# Fitting a minibinder to a Panacea domain

The surface our binder covers is mostly helical, a patch of aromatic and aliphatic side chains with a few charged groups among them. It belongs to our target, the antitoxin SocA-like Panacea domain-containing protein from Pseudomonadota.

Here is the target sequence: MHSAIAVANKILDLATENGRSVTPMQLIKLVYLCHGWMLGLYGRPLLAENIEAWRYGPVIRSLYAKVKDFRDNPVKGPLKQGLRISAPDETFDEQESDLISQVFEIYGRYSGVALSNLTHESGSPWDVVWKLKGQNSSISNDIISDHYRSLYATAPESAASQ

And here is the starting minibinder, 85 residues long: MSFYLAAIHPLLDYFRFDILAALREAREAGDEEGIRKVREAYEKGKGNFEELLKVVKKKAPPEDYEQIYRTFEKLMGIIEEAFAQ

This is the structural model for those sequences.
């Protein structure tokens, strides 16, 4: 498992490598989507931190705190993890690295508003928690895993495959 | 199961629900500027999804690409028809 800031820095590196920029809202949603798909595809949590239901979707509080002052401007990385005496090299395994790259490739071209709307959809982990417990409530990994596993299991199949 | 199919298919709901609903609302209100803004959002989203289709074509099974592509083309036709009315 990794800190949200470590995953965010990986995404910012990918953005730079592709000549793109990422706003705080995009970054927060991309980090959440990486965690969601890691749970759904592989049954593995990516993030060590808690995820909360905020008005504009799922948020990791520690990441929000690091990027909020950029407002709607591009985030300039790397983001510092100020809790460490020394910054260790963050090592993602191959499955984690591939998933983060795939999530960025698919969702990284979408605005923060679009990604917020995606994570707000009816029956989403955010929607369930928001309606039952209200804002700032924790969104459990079980709820997130169930949703993304269901998306994968019910994805449309090609009629030509059988 | 294709990860790309599962991750991408829900992104079409933007066109199916957000774009078409926004167009309907703007017309009912007589909001000509709103209609133009919906058209701009549609064109931006369409272009963005067309770039995504290039990734899908390269990395997804051909059958999954074809399904996403045909669904996208059909939906774009529906939206263009809605704008013409």
């Amino acid at each position: 498992m990794h800190s949200a800031i470590a995953v965010a820095n990986k995404i910012l590196d990918l953005a730079t490598e592709n000549g793109r920029s990422v706003t705080p809202m995009q970054l927060i949603k991309l980090v959440y989507l990486c965690h969601g798909w890691m749970l759904g595809l592989y049954g593995r949590p990516l993030l060590a931190e808690n995820i909360e239901a905020w008005r504009y979707g799922p948020v990791i509080r520690s990441l929000y705190a690091k990027v909020k002052d950029f407002r709607d401007n591009p985030v300039k990385g790397p983001l510092k993890q100020g809790l460490r005496i020394s910054a260790p090299d963050e090592t993602f395994d191959e499955q984690e690295s591939d998933l983060i790259s795939q999530v960025f490739e698919i969702y990284g071209r979408y605005s923060g508003v679009a990604l917020s709307n995606l994570t707000h959809e009816s029956g989403s982990p955010w929607d369930v928690v928001w309606k039952l417990k209200g804002q700032n409530s924790s969104i459990s990994n079980d709820i997130i895993s169930d949703h993304y596993r269901s998306l994968y299991a019910t994805a449309p199949e090609s009629a030509a495959s059988q | 199961m294709s990860f790309y199919l599962a991750a991408i298919h829900p992104l079409l709901d933007y066109f199916r629900f957000d774009i078409l609903a926004a167009l309907r609302e703007a017309r009912e209100a007589g909001d000509e500027e709103g209609i133009r803004k919906v058209r701009e959002a549609y064109e931006k989203g369409k272009g963005n999804f067309e770039e995504l289709l290039k990734v899908v074509k390269k990395k997804a099974p051909p059958e999954d690409y074809e399904q996403i592509y045909r669904t996208f083309e059909k939906l774009m036709g529906i939206i263009e028809e809605a704008f013409a009315q």

At the outset, the binder's first helix lies across the target's Trp37, Leu41, Ile106 and Tyr107, while its second helix meets Glu105 and Arg109. Each round makes a mutation in the best design so far, which we call the parent. All the interfaces are generated by a model, and the effects on binding are predicted from them, with nothing measured.

## 1. Ala7→Thr

We begin in the first helix with Ala7→Thr, which is predicted to diminish binding. Alanine rests against the target's Trp37 and makes a backbone hydrogen bond to Tyr107. Threonine touches both, plus Ile106, but that bond is gone. Its branched side chain may sit awkwardly here, and we keep alanine.

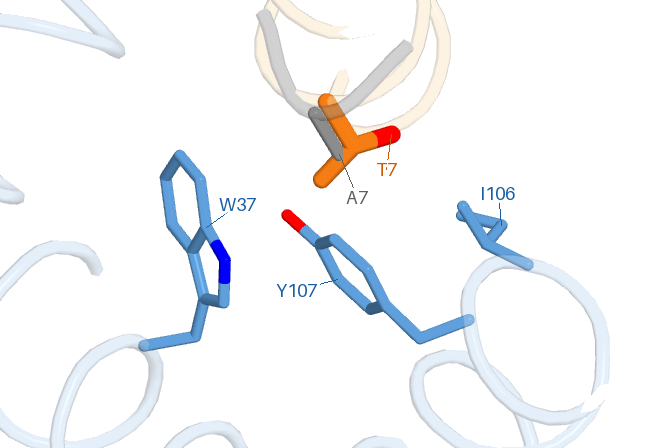
Ala7→Thr, with the old side chain in gray, the new one in orange, and target residues Trp37, Ile106 and Tyr107 in blue. The close-ups each come from a single predicted structure, whose polar contacts are dashed; the discussion ignores those that don't recur across predictions.

## 2. Phe17→Arg

Farther along that helix, Phe17→Arg is predicted to boost binding. Phenylalanine has no lasting contact with the target, whereas arginine forms a salt bridge with its Glu121. The binder's Asp13 also ceases to sit near that glutamate, so the gain plausibly comes from added attraction and reduced repulsion. Arg17 is carried forward.

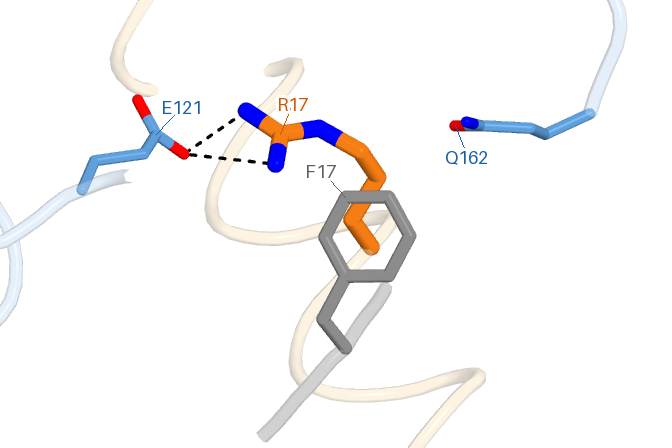
Phe17→Arg, shown with the target's Glu121 and Gln162.

## 3. Phe3→His

Phe3→His, near the start of the first helix, is computed to be unfavorable. Phenylalanine nestles among the target's Trp37, Leu41, Leu99, Gln102, Val103 and Ile106. Histidine gains a hydrogen bond to Gln102 but lets go of Leu99, Val103 and Ile106. In so greasy a pocket, that seems a poor exchange, and the parent stands.

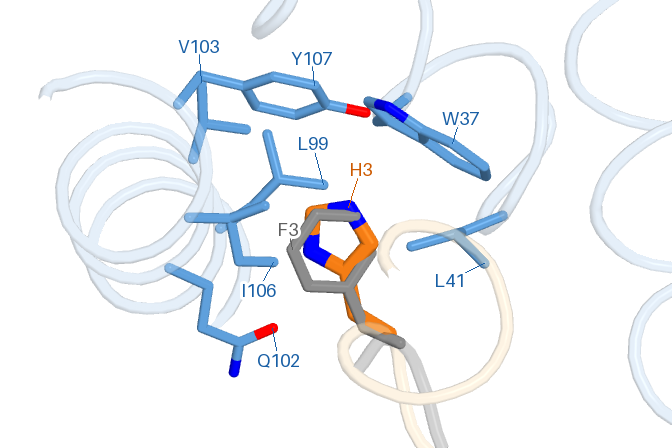
Phe3→His among target residues including Trp37, Leu41, Gln102 and Ile106.

## 4. Gln67→Ile

In the third helix, Gln67→Ile is predicted to be harmless, with no clear benefit. Glutamine only grazes the target's Glu157, while isoleucine lies against Glu157 and Ser158. Those polar partners presumably offer a hydrophobic side chain little reward, and glutamine stays.

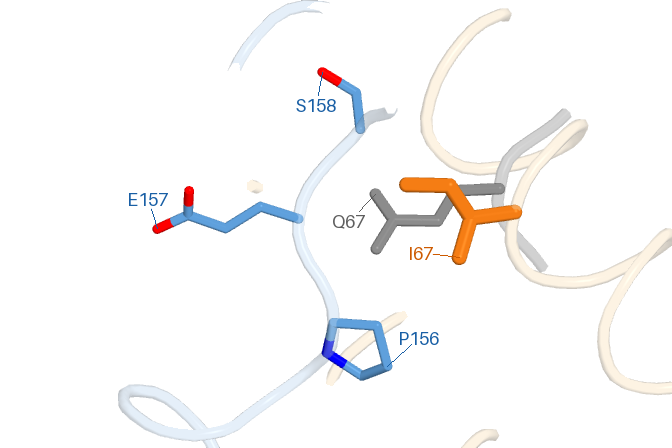
Gln67→Ile beside the target's Pro156, Glu157 and Ser158.

## 5. Asn48→Asp

For Asn48→Asp, in the second helix, the predicted effect is neutral. Asparagine leans on the target's Arg109, so you might expect aspartate to form a salt bridge. Instead it merely brushes Arg109 and Tyr110. New contacts from the binder's Met1 and His9 bring no net gain, and we retain asparagine.

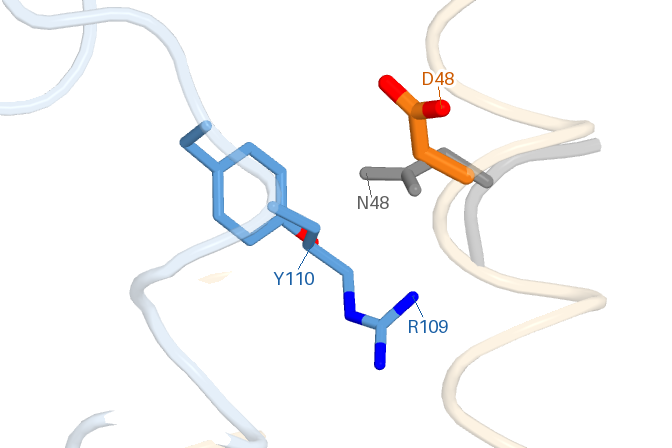
Asn48→Asp with target residues Arg109 and Tyr110.

## 6. Tyr4→Gln

Back in the first helix, Tyr4→Gln is predicted to destabilize the complex. Tyrosine both covers the target's Ile106 and hydrogen-bonds to Glu105. Glutamine does neither, bonding to the target's Gln102 instead. A broad ring with a polar tip appears to suit this boundary between greasy and charged surface, so Tyr4 remains.

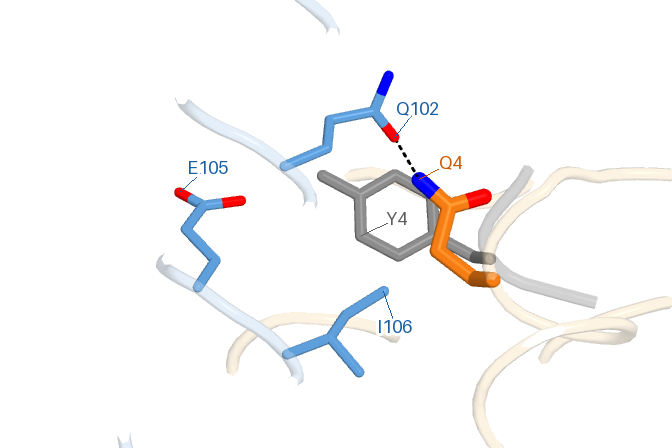
Tyr4→Gln near the target's Gln102, Glu105 and Ile106.

## 7. Phe3→Leu

Phe3→Leu is computed to be favorable. Leucine keeps the ring's partners in the target pocket, apart from Leu99. Elsewhere, the binder's Tyr4 gains contact with the target's Gln102, while its Asn48 and Leu52 release Arg109. The contacts alone do not explain the gain, though a smaller hydrophobic side chain may settle more comfortably. The parent now carries Leu3 and Arg17.

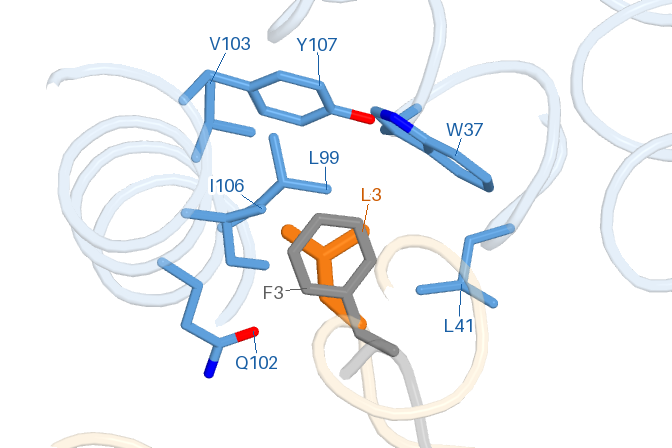
Phe3→Leu, with target residues including Trp37, Leu41, Leu99, Val103 and Ile106.

## 8. Ala6→Leu

One helical turn along, Ala6→Leu is predicted to be harmful. Alanine touches the target's Trp37 and Tyr152, but leucine keeps only Tyr152. The binder's Leu3 also loses the target's Leu41 and Val103, which suggests that extra bulk props the helix away from the pocket. We stay with alanine.

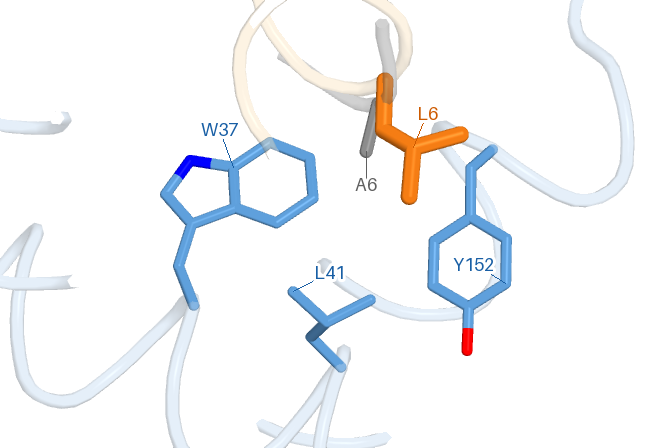
Ala6→Leu alongside the target's Trp37, Leu41 and Tyr152.

## 9. Leu3→Ile

With Leu3→Ile, the predicted effect is negative. Isoleucine occupies the same target pocket, trading Val103 for Leu99, while the binder's Ile8 slips off the target's Ile106. Since leucine and isoleucine are isomers, shape is the likely cause, with branching next to the backbone fitting less well. Leucine stays.

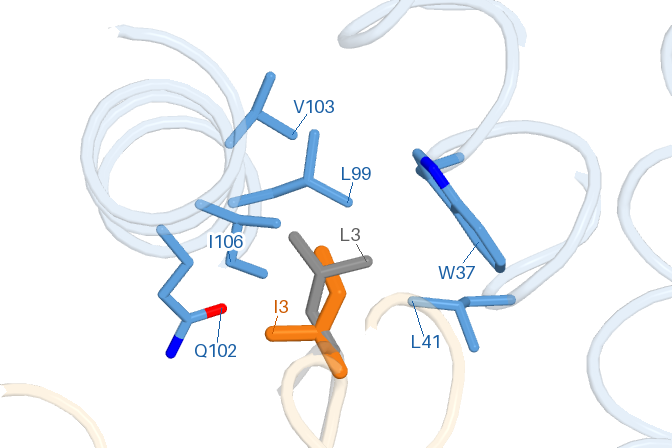
Leu3→Ile amid target residues including Leu99, Val103 and Ile106.

## 10. Leu3→Ser

Leu3→Ser is predicted to diminish binding. Serine hydrogen-bonds to the target's Gln102 but gives up leucine's contacts with Trp37, Leu41, Val103 and Ile106. As with histidine, a polar bond apparently cannot replace hydrophobic burial, and the parent is unchanged.

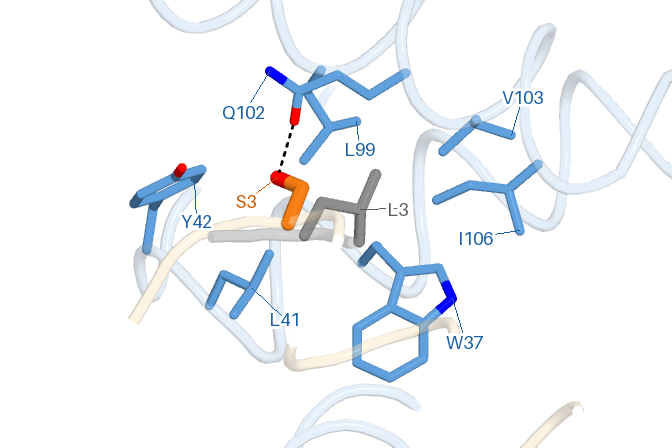
Leu3→Ser, with the target's Gln102 and neighbors including Trp37, Leu41 and Ile106.

## 11. Val55→Trp

In the second helix, Val55→Trp is predicted to destabilize the complex severely. Valine skims the target's Glu105, and tryptophan presses against it. Meanwhile, the binder's Tyr4 loses its hydrogen bond to that glutamate, and Lys59 no longer lies against it. The large ring seems to crowd out useful partners, so we keep valine.

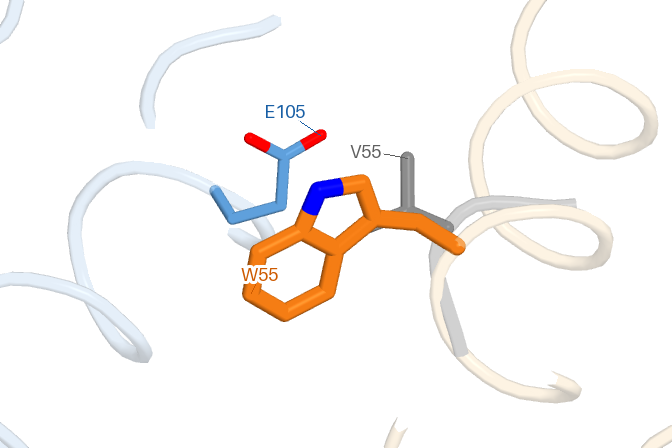
Val55→Trp next to the target's Glu105.

## 12. Ile8→Lys

Ile8→Lys, in the first helix, is computed to be strongly unfavorable. Isoleucine sits against the target's Ile106, whereas lysine finds no stable partner on the target, and the binder's Leu3 loses Val103. A charge is probably unwelcome beside this hydrophobic patch. Isoleucine is retained.

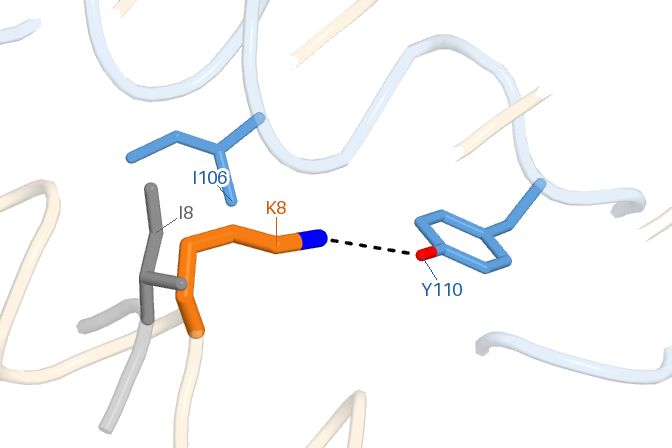
Ile8→Lys with target residues Ile106 and Tyr110.

## 13. Ile8→Trp

At the same position, Ile8→Trp is predicted to be very harmful. Tryptophan also loses the target's Ile106 without a lasting replacement, and the binder's Leu3 and Leu11 part from Val103 and Leu118, respectively. Together, these rounds suggest that the site needs compactness as well as hydrophobicity. Ile8 stays.

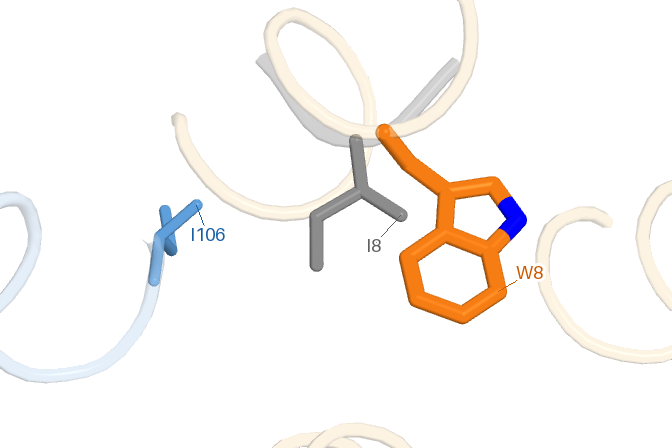
Ile8→Trp and the target's Ile106.

## 14. Lys59→His

For Lys59→His, in the second helix, the predicted effect is negative. Lysine lies along the target's Glu105 and forms a salt bridge with it. Histidine makes no persistent contact, probably because it is shorter and mostly uncharged. We keep lysine.

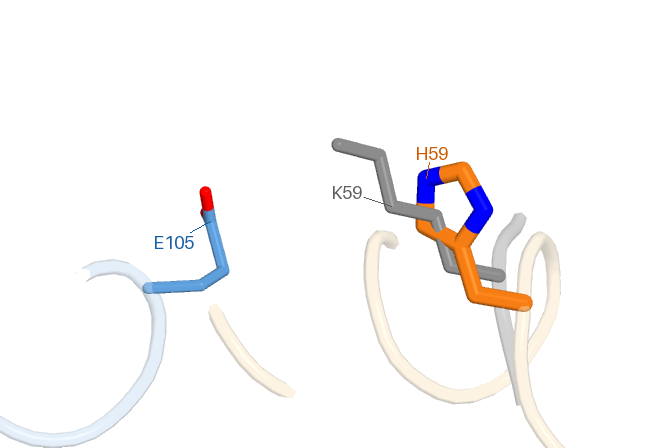
Lys59→His, shown with the target's Glu105.

## 15. Asp18→Gln

In the first helix, Asp18→Gln is predicted to be helpful. Neither side chain holds a contact with the target. Elsewhere, the binder's Leu3 picks up the target's Leu99, while its Leu11 loses Leu118, so the contacts offer no clear explanation. Removing a negative charge next to Arg17 might ease the approach to the target's Glu121. Gln18 is carried forward.

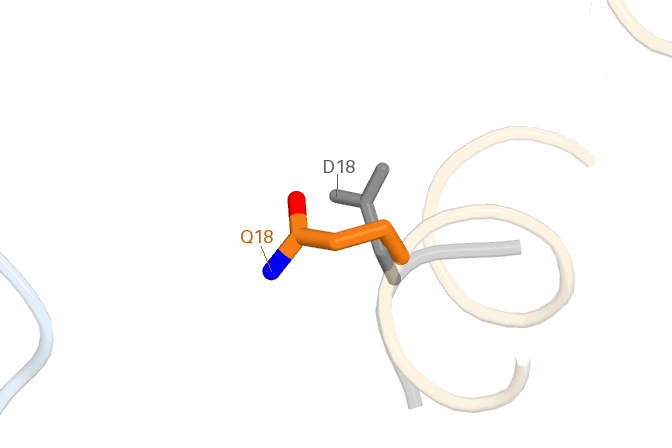
Asp18→Gln, with no target residue close enough to be drawn.

## What this target wants

The best design combines Phe3→Leu, Phe17→Arg and Asp18→Gln. It is predicted to bind far better than the starting design, and its interface is modelled with confidence.

Here is its sequence: MSLYLAAIHPLLDYFRRQILAALREAREAGDEEGIRKVREAYEKGKGNFEELLKVVKKKAPPEDYEQIYRTFEKLMGIIEEAFAQ

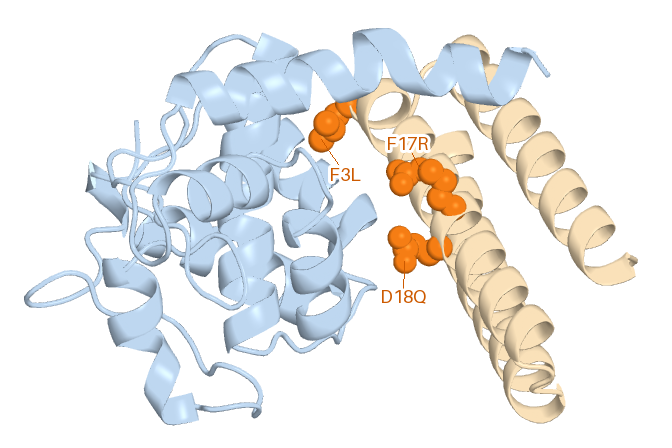
The whole final complex, with the target in pale blue, the binder in pale orange, and side chains that differ from the start as orange spheres.

So what do the predictions favor? At the center, they favor a closely fitting hydrophobic face on the binder's first helix. Leucine is the best residue tried at position 3, in the target pocket around Trp37, Leu41 and Ile106. Small alanines suit positions 6 and 7 against Trp37, while the binder's Tyr4 and Ile8 cover Ile106.

Around that center, they favor partners for the target's glutamates: long, positive side chains at binder positions 17 and 59 for Glu121 and Glu105, respectively, and a hydrogen bond from Tyr4 to Glu105. Neutral glutamine is preferred to aspartate at position 18, for less certain reasons.

They disfavor polar residues or isoleucine at binder position 3, a charge at 8, and added bulk at 6, 7, 8 or 55. On this surface, a new contact is not expected to pay if it costs the hydrophobic fit already in place.